Mutations in a minibinder against a DUF1311 domain protein

A lone aromatic residue, a tyrosine near the end of the last helix, marks this site on a DUF1311 domain-containing protein from Alphaproteobacteria. Around it lie aliphatic side chains, a proline-bearing loop and a polar rim. The starting binder, 67 residues long, laid two helices across this surface. All structures and binding effects described here came from computation, not experiment.

Target sequence: MPARLTLSLAFAALIGCSAAEAASFNCAKASAPDEYAICANPSLSNMDTEMATLFRVRMQIPMLMGAKGAAQDEQRAWLQQRTACGASVACLGAAYQRRIEQLNGTISGAMQDYCEKLGICG

Starting binder: SAEQIKELKKELERFYKALDRKLKKVKKENKKQPTEKNAERRAELIELMKDVKKPINLIEELEKQLQ

Predicted structure:
Amino acid sequence: MPARLTLSLAFAALIGCSAAEAASFNCAKASAPDEYAICANPSLSNMDTEMATLFRVRMQIPMLMGAKGAAQDEQRAWLQQRTACGASVACLGAAYQRRIEQLNGTISGAMQDYCEKLGICG
Amino acid sequence: SAEQIKELKKELERFYKALDRKLKKVKKENKKQPTEKNAERRAELIELMKDVKKPINLIEELEKQLQ
Repeated sequence: MPARLTLSLAFAALIGCSAAEAASFNCAKASAPDEYAICANPSLSNMDTEMATLFRVRMQIPMLMGAKGAAQDEQRAWLQQRTACGASVACLGAAYQRRIEQLNGTISGAMQDYCEKLGICG
Repeated sequence: SAEQIKELKKELERFYKALDRKLKKVKKENKKQPTEKNAERRAELIELMKDVKKPINLIEELEKQLQ
């Protein structure tokens, strides 16, 4: 016995994976200078998790689904900008901060536009 | 930042609550006058609320990761 003991160990291992897996890439497979710097810096890793989550939110907002291809192109272009920072923590931090602000603005703007169209703002 | 994420979550939650209020009104109208139009309005609001709930859940997961 007991299967409960083995399941507990498996669940503990799965819980521990969140810190090792930045949301936009797997830190165990990091292979570029920016990726190494992000994985080594908890502040940058948190910004990557925030950015990737906001991008998923942006892609799930019903009012924005018609622009999905453009949003994917924007994300790809931003990732190239992040790559160009190399291992510079200052450059990476600024790139994440700007992208996070952009995604927040896009989502908030869409929510405001849609609540106005439906007459349900407020 | 964590403050910006918190404010975005509040905005989505306000929108979700406003949709719920509209759905309650449409449900009453559909019960009084069960037309195809009213049934479609009800179904559309239910689907939209599901689609808004998904982003809210993602942000809640993010908040746990960033605490």

The binder's first helix ran from the target's Glu50 past Ile107 and Met111 to Tyr114 and Ile120. Its second helix ran back from the target's Pro62 over Val57 to Asn46. Each step mutated the best binder so far, called the parent, and was judged against it.

Step 1. The variant with phenylalanine 15 to alanine and leucine 58 to alanine was predicted to be a severely compromised binder. No reliable bound structure emerged. In the first helix, Phe15 had rested against the target's Met111, Tyr114, Cys115 and Ile120, while in the second, Leu58 had covered the target's Arg56 and Val57. Alanine probably left too little nonpolar surface, though the damage could not be divided between the two positions.

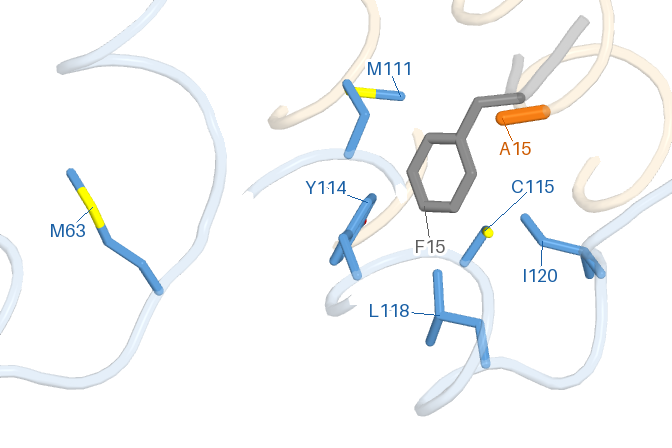
Phenylalanine 15 to alanine beside Met111, Tyr114, Cys115 and Ile120, with the old side chain gray, the new one orange and target residues blue. Throughout, dashed lines are the polar contacts of just the one model drawn; a bond that most other predictions lack is treated as absent in the text.

Step 2. The sequence containing leucine 8 to serine, glutamate 11 to isoleucine and arginine 21 to asparagine bound far more loosely in the prediction. Its placement was uncertain. Leu8 had touched the target's Ile107, and Glu11 had hydrogen-bonded to the target's Ser108; Arg21 had no stable partner there. Serine offers little hydrophobic surface and isoleucine's side chain cannot hydrogen-bond, but neither was tested alone.

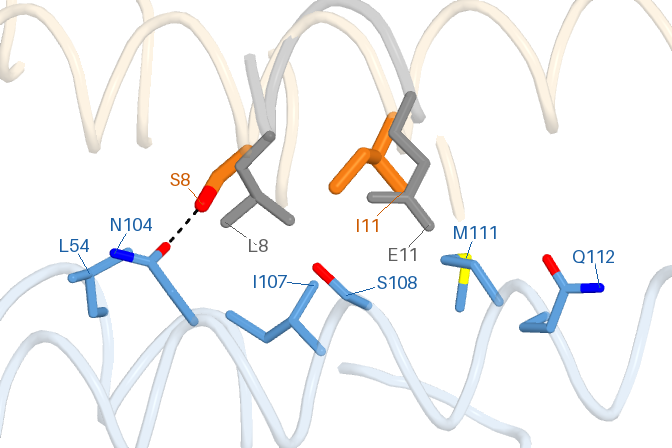
Leucine 8 to serine and glutamate 11 to isoleucine, near the target's Ile107, Ser108 and Met111.

Step 3. Together, leucine 8 to alanine, phenylalanine 15 to leucine and aspartate 51 to tyrosine were predicted to strongly disfavor complex formation. Again the binder could not be placed with confidence. The mutations shrank the side chains facing the target's Ile107 and Met111 and put a bulky ring where Asp51 had met the target's Pro62. Leucine may have been too small to replace Phe15, although the other mutations could equally have been responsible.

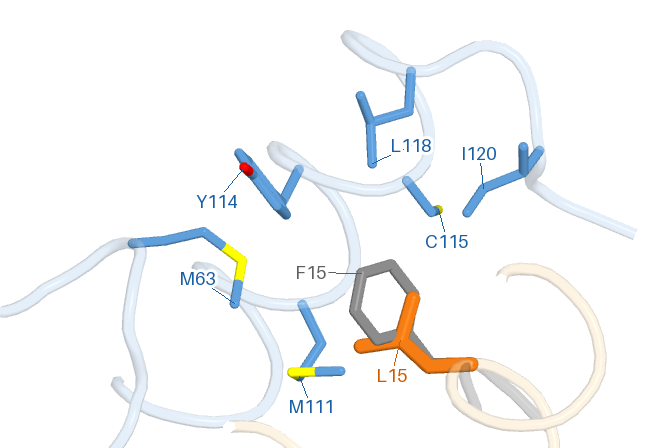
Phenylalanine 15 to leucine, overlaid on the parent's pose, with the target's Met111, Tyr114, Cys115 and Ile120.

Step 4. The computed outcome of leucine 8 to tyrosine with leucine 58 to asparagine was a large loss of binding. There was no dependable pose to inspect. Tyrosine may have fitted poorly beside the target's Ile107, or polar asparagine may have been a poor cover for the target's Val57. The starting design remained the parent.

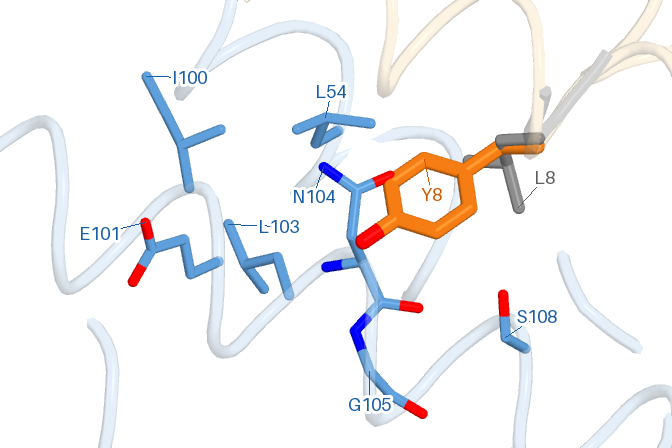
Leucine 8 to tyrosine, overlaid on the parent's pose, near the target's Leu54, Ile100 and Asn104.

Step 5. Predicted binding after proline 55 to methionine was far better than the parent's. Pro55, in the second helix, had reached only the target's Val57, whereas methionine also extended to Gln60 and Ile61. Its long, flexible side chain probably filled space along this loop, and removing a proline may have steadied the helix. Elsewhere, the binder's Gln65 met the target's Thr49, and its Ile5 left the target's Leu54. This variant became the parent.

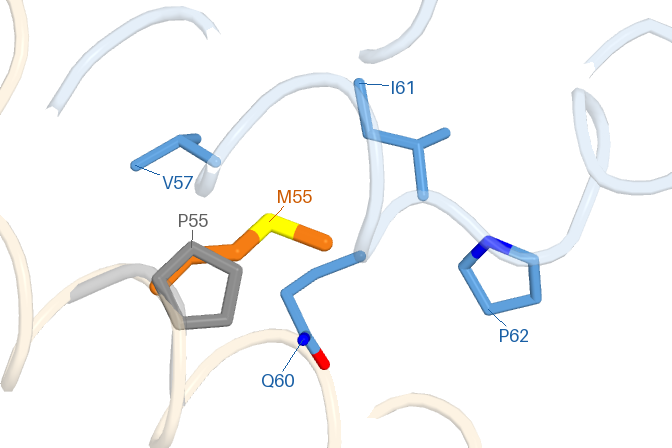
Proline 55 to methionine beside the target's Val57, Gln60 and Ile61.

Step 6. The modelled affinity conferred by leucine 48 to valine and lysine 54 to histidine trailed the parent's by a wide margin. Leu48 had bridged the target's Pro62 and Tyr114, but valine reached only the tyrosine. His54 settled against the target's Gln60, which lysine had only grazed. The broken bridge was a plausible cause, as was valine's weaker preference for helices, but histidine could not be cleared.

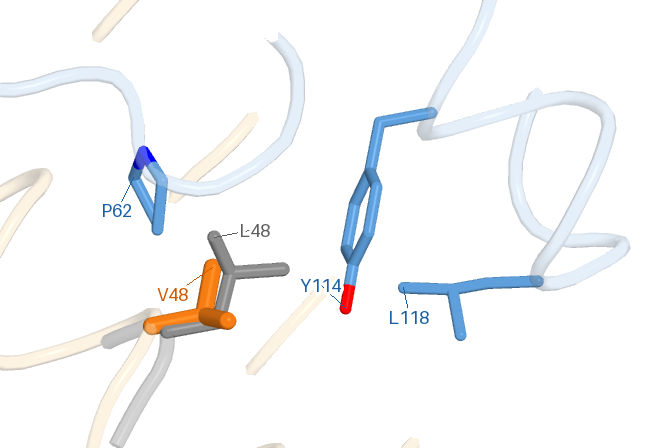
Leucine 48 to valine, with the target's Pro62, Tyr114 and Leu118.

Step 7. The variant with lysine 22 to arginine and leucine 48 to tyrosine behaved as a weaker binder in the model. Arg22 kept lysine's contact with the target's Ile120 and added hydrogen bonds to the backbone of Leu118 and Gly119. Tyr48 retained the target's Pro62 and Tyr114 and also reached Leu118. These richer contacts did not explain the loss; a cost for burying polar groups was one possibility.

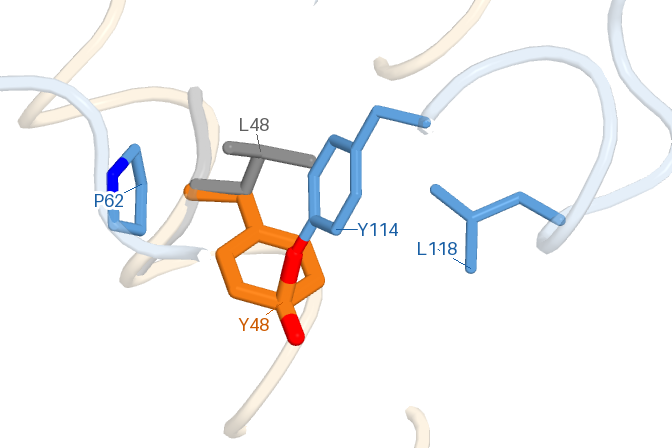
Leucine 48 to tyrosine among the target's Pro62, Tyr114 and Leu118.

Step 8. The sequence containing leucine 8 to phenylalanine, glutamate 44 to arginine and leucine 66 to serine was predicted to bind much more loosely. Phe8 still touched the target's Ile107, and position 44 made no lasting contact before or after. Ser66 gave up leucine's contact with the target's Asn46. The binder's Glu11 and Gln65 also came away from the target's Ser108 and Thr49, suggesting that both helices had loosened at this end of the site.

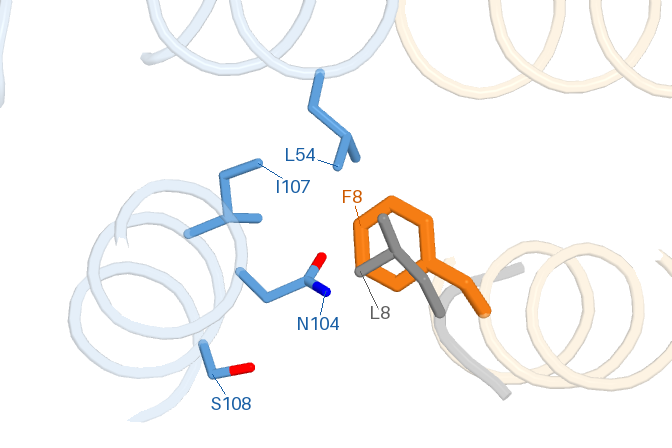
Leucine 8 to phenylalanine near the target's Leu54, Asn104, Ile107 and Ser108.

Step 9. Lysine 22 to glutamine with glutamate 44 to serine likely left complex formation unaffected, according to the prediction. Glutamine lay against the target's Ile120 as lysine had, so an uncharged side chain could apparently supply that contact. Ser44 stayed clear of the target, like glutamate before it. The binder's Phe15 lost touch with Ile120 at no evident net cost, and the parent was kept.

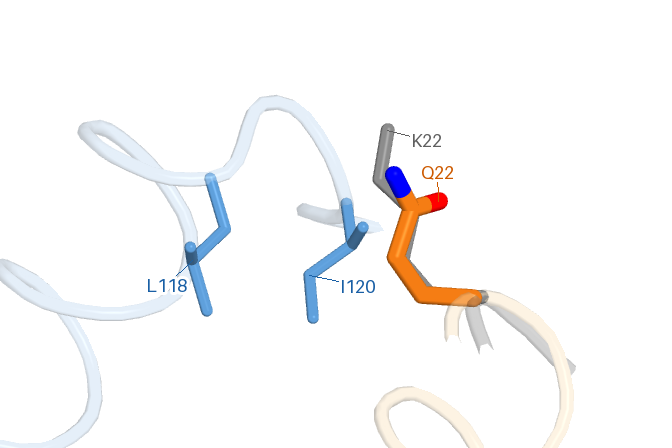
Lysine 22 to glutamine beside the target's Leu118 and Ile120.

Step 10. The predicted outcome of glutamate 11 to asparagine with leucine 66 to histidine was a loss of binding. The shorter Asn11 no longer hydrogen-bonded to the target's Ser108. His66 only skimmed the target's Asn46 and Thr49, where leucine had sat against Asn46, and the neighboring Gln65 lost Thr49. A new salt bridge from the binder's Glu61 to the target's Arg56 evidently did not compensate.

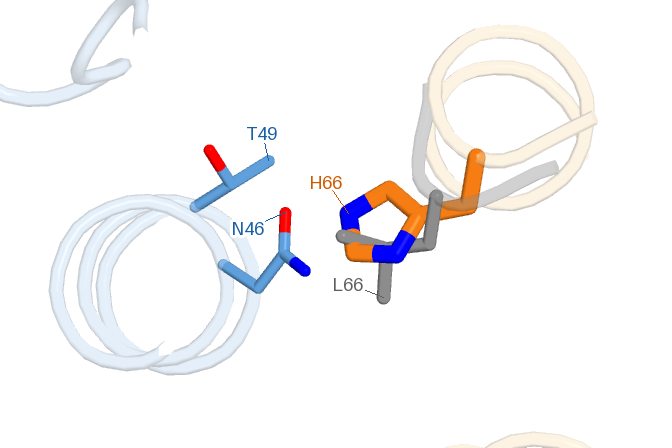
Leucine 66 to histidine near the target's Asn46 and Thr49.

Step 11. Computed binding after leucine 19 to phenylalanine, glutamate 44 to alanine and leucine 45 to isoleucine was worse than the parent's. Phe19 kept the contact with the target's Ile120, Ala44 made none, and Ile45 lost leucine's faint touch on the target's Leu118. The binder's Phe15 withdrew from Tyr114 and Ile120, and its Asp51 from Pro62, while its Lys54 and Met55 gained the target's Gln60 and Met111. The larger ring may have nudged the helices out of their fit.

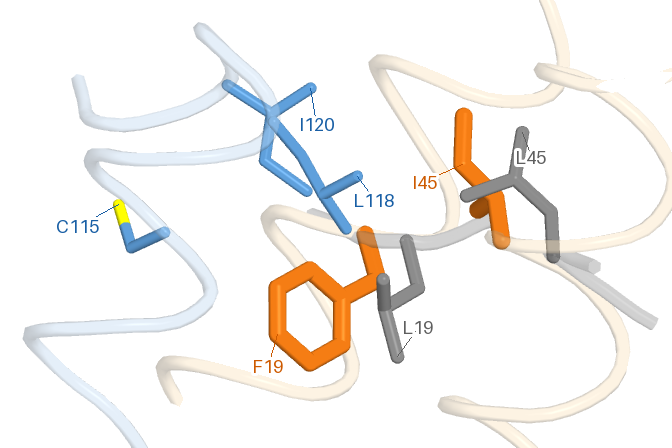
Leucine 19 to phenylalanine and leucine 45 to isoleucine, with the target's Cys115, Leu118 and Ile120.

Step 12. The predicted affinity conferred by leucine 48 to phenylalanine and aspartate 51 to arginine exceeded the parent's. Phe48 added the target's Leu118 to Pro62 and Tyr114, spanning the same patch as tyrosine in step 7 without a hydroxyl. Arg51 kept aspartate's contact with Pro62 and was long enough to hydrogen-bond to the backbone of the target's Gln60. The binder's Lys54 also closed on Gln60, while its Leu8 eased off the target's Ile107. Either mutation could have helped, and both were carried forward.

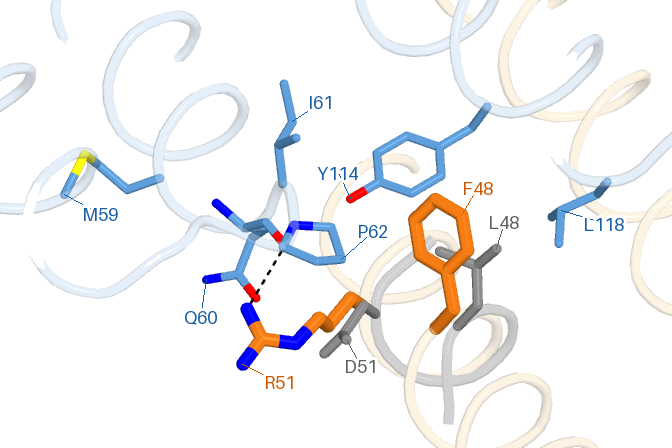
Leucine 48 to phenylalanine and aspartate 51 to arginine, with the target's Gln60, Pro62, Tyr114 and Leu118.

Step 13. The variant with isoleucine 5 to lysine, leucine 8 to tyrosine and lysine 54 to arginine was modelled as a poorer binder. Lys5 added a salt bridge to the existing contact with the target's Glu50. Tyr8, like leucine, only brushed the target, and Arg54 stayed against the target's Gln60. However, the binder's Ser1, Glu11 and Leu12 lost their respective interactions with the target's Glu50, Ser108 and Met111. The first helix seemed to have shifted, outweighing the salt bridge and a new contact between the binder's Met55 and Met111.

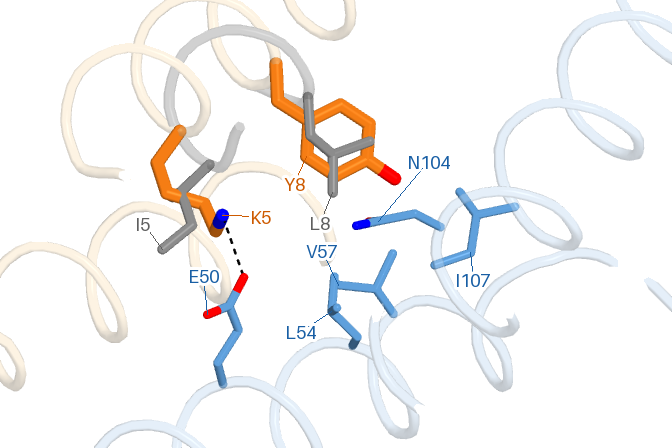
Leucine 8 to tyrosine and isoleucine 5 to lysine, near the target's Glu50, Leu54, Val57 and Ile107.

Step 14. The sequence containing phenylalanine 48 to valine bound more loosely in the prediction. Valine touched the target's Pro62 and Tyr114 but fell short of Leu118. The binder's Lys22 lost a hydrogen bond to the Leu118 backbone, and its Arg51 traded the Gln60 backbone for that residue's side chain. This single mutation showed that phenylalanine outperformed valine here, probably by filling the patch more completely.

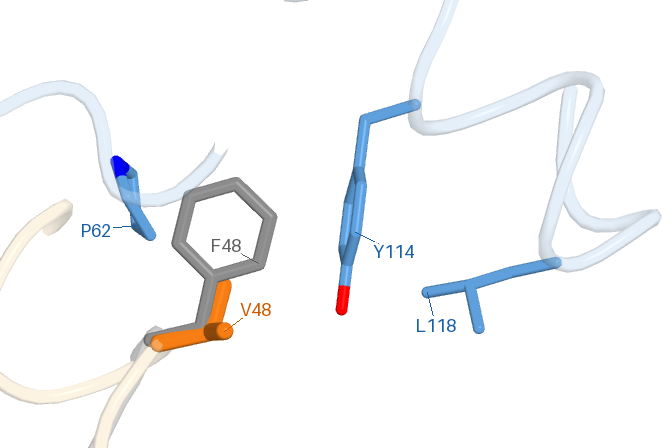
Phenylalanine 48 to valine beside the target's Pro62, Tyr114 and Leu118.

Step 15. Glutamate 11 to asparagine was predicted to leave complex formation essentially unchanged. The hydrogen bond and contact with the target's Ser108 disappeared, so they appeared dispensable, perhaps because water could take their place. That pointed to histidine 66 as the likelier cause of the loss in step 10, although the parents differed. Glu11 was retained.

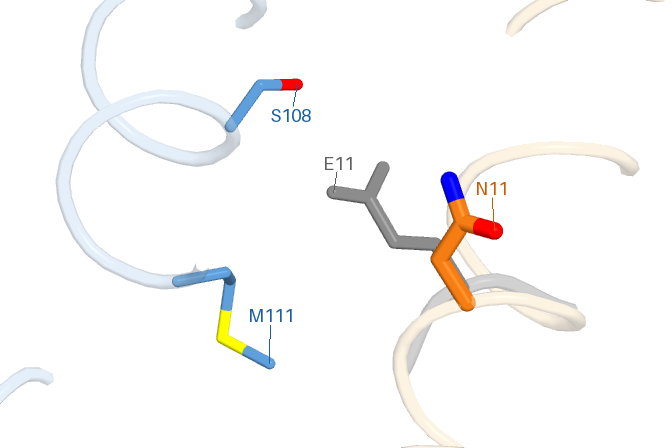
Glutamate 11 to asparagine near the target's Ser108 and Met111.

Step 16. The computed outcome of glutamine 4 to arginine, alanine 18 to lysine and glutamate 44 to phenylalanine was a gain in binding. Positions 4 and 44 had lacked stable target contacts. Arg4 now formed a salt bridge with the target's Glu50 and lay against Asn104, while Phe44 joined Phe48 on the target's Pro62 and Tyr114. Lys18 kept alanine's contact with the target's Ile120, and the binder's Glu11 gained Met111. Added charge pairing and nonpolar cover could both have contributed, but none of the mutations was isolated. All three were kept.

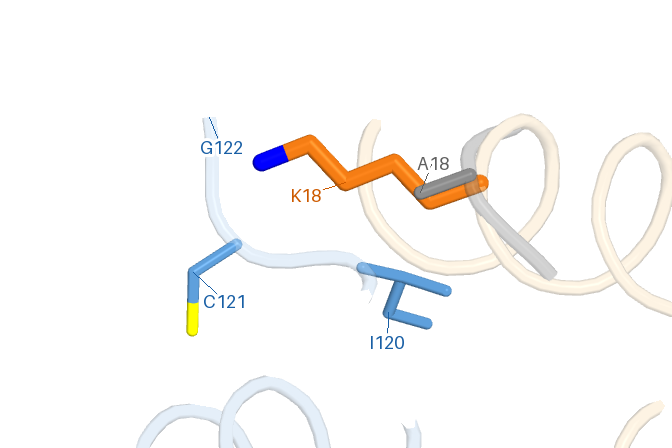
Alanine 18 to lysine beside the target's Ile120, Cys121 and Gly122.

The step 16 variant was the best overall, with a confidently modelled interface and far better predicted binding than the start. It differed from the start by Arg4, Lys18, Phe44, Phe48, Arg51 and Met55.

Final binder: SAERIKELKKELERFYKKLDRKLKKVKKENKKQPTEKNAERRAFLIEFMKRVKKMINLIEELEKQLQ

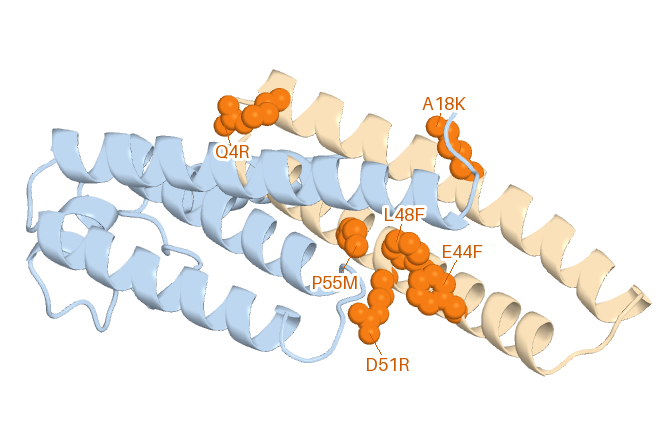
The final complex, with the target pale blue, the binder pale orange and side chains that differ from the start as orange spheres.

The predictions favored broad nonpolar cover of the target's surface from Val57 through Pro62 to Tyr114 and Leu118. The clearest evidence supported methionine over proline at binder position 55 and phenylalanine over valine at 48. The best design also kept Phe15 and Leu12 on the target's Met111, Leu19 on Ile120, and Leu58, Ile59, Leu62 and Leu66 along the target helix from Val57 to Asn46. Phenylalanine at 44, arginine at 51 facing the target's Gln60 backbone and arginine at 4 facing Glu50 were favored as parts of combinations, whereas the hydrogen bond to Ser108 appeared optional.

The predictions argued against valine at binder position 48. Smaller side chains at 15 or 58, polar ones at 66 and every replacement of Leu8 also fared poorly, though always alongside other mutations. Extra hydrogen bonds or salt bridges did not by themselves ensure better predicted binding, particularly when existing contacts slipped.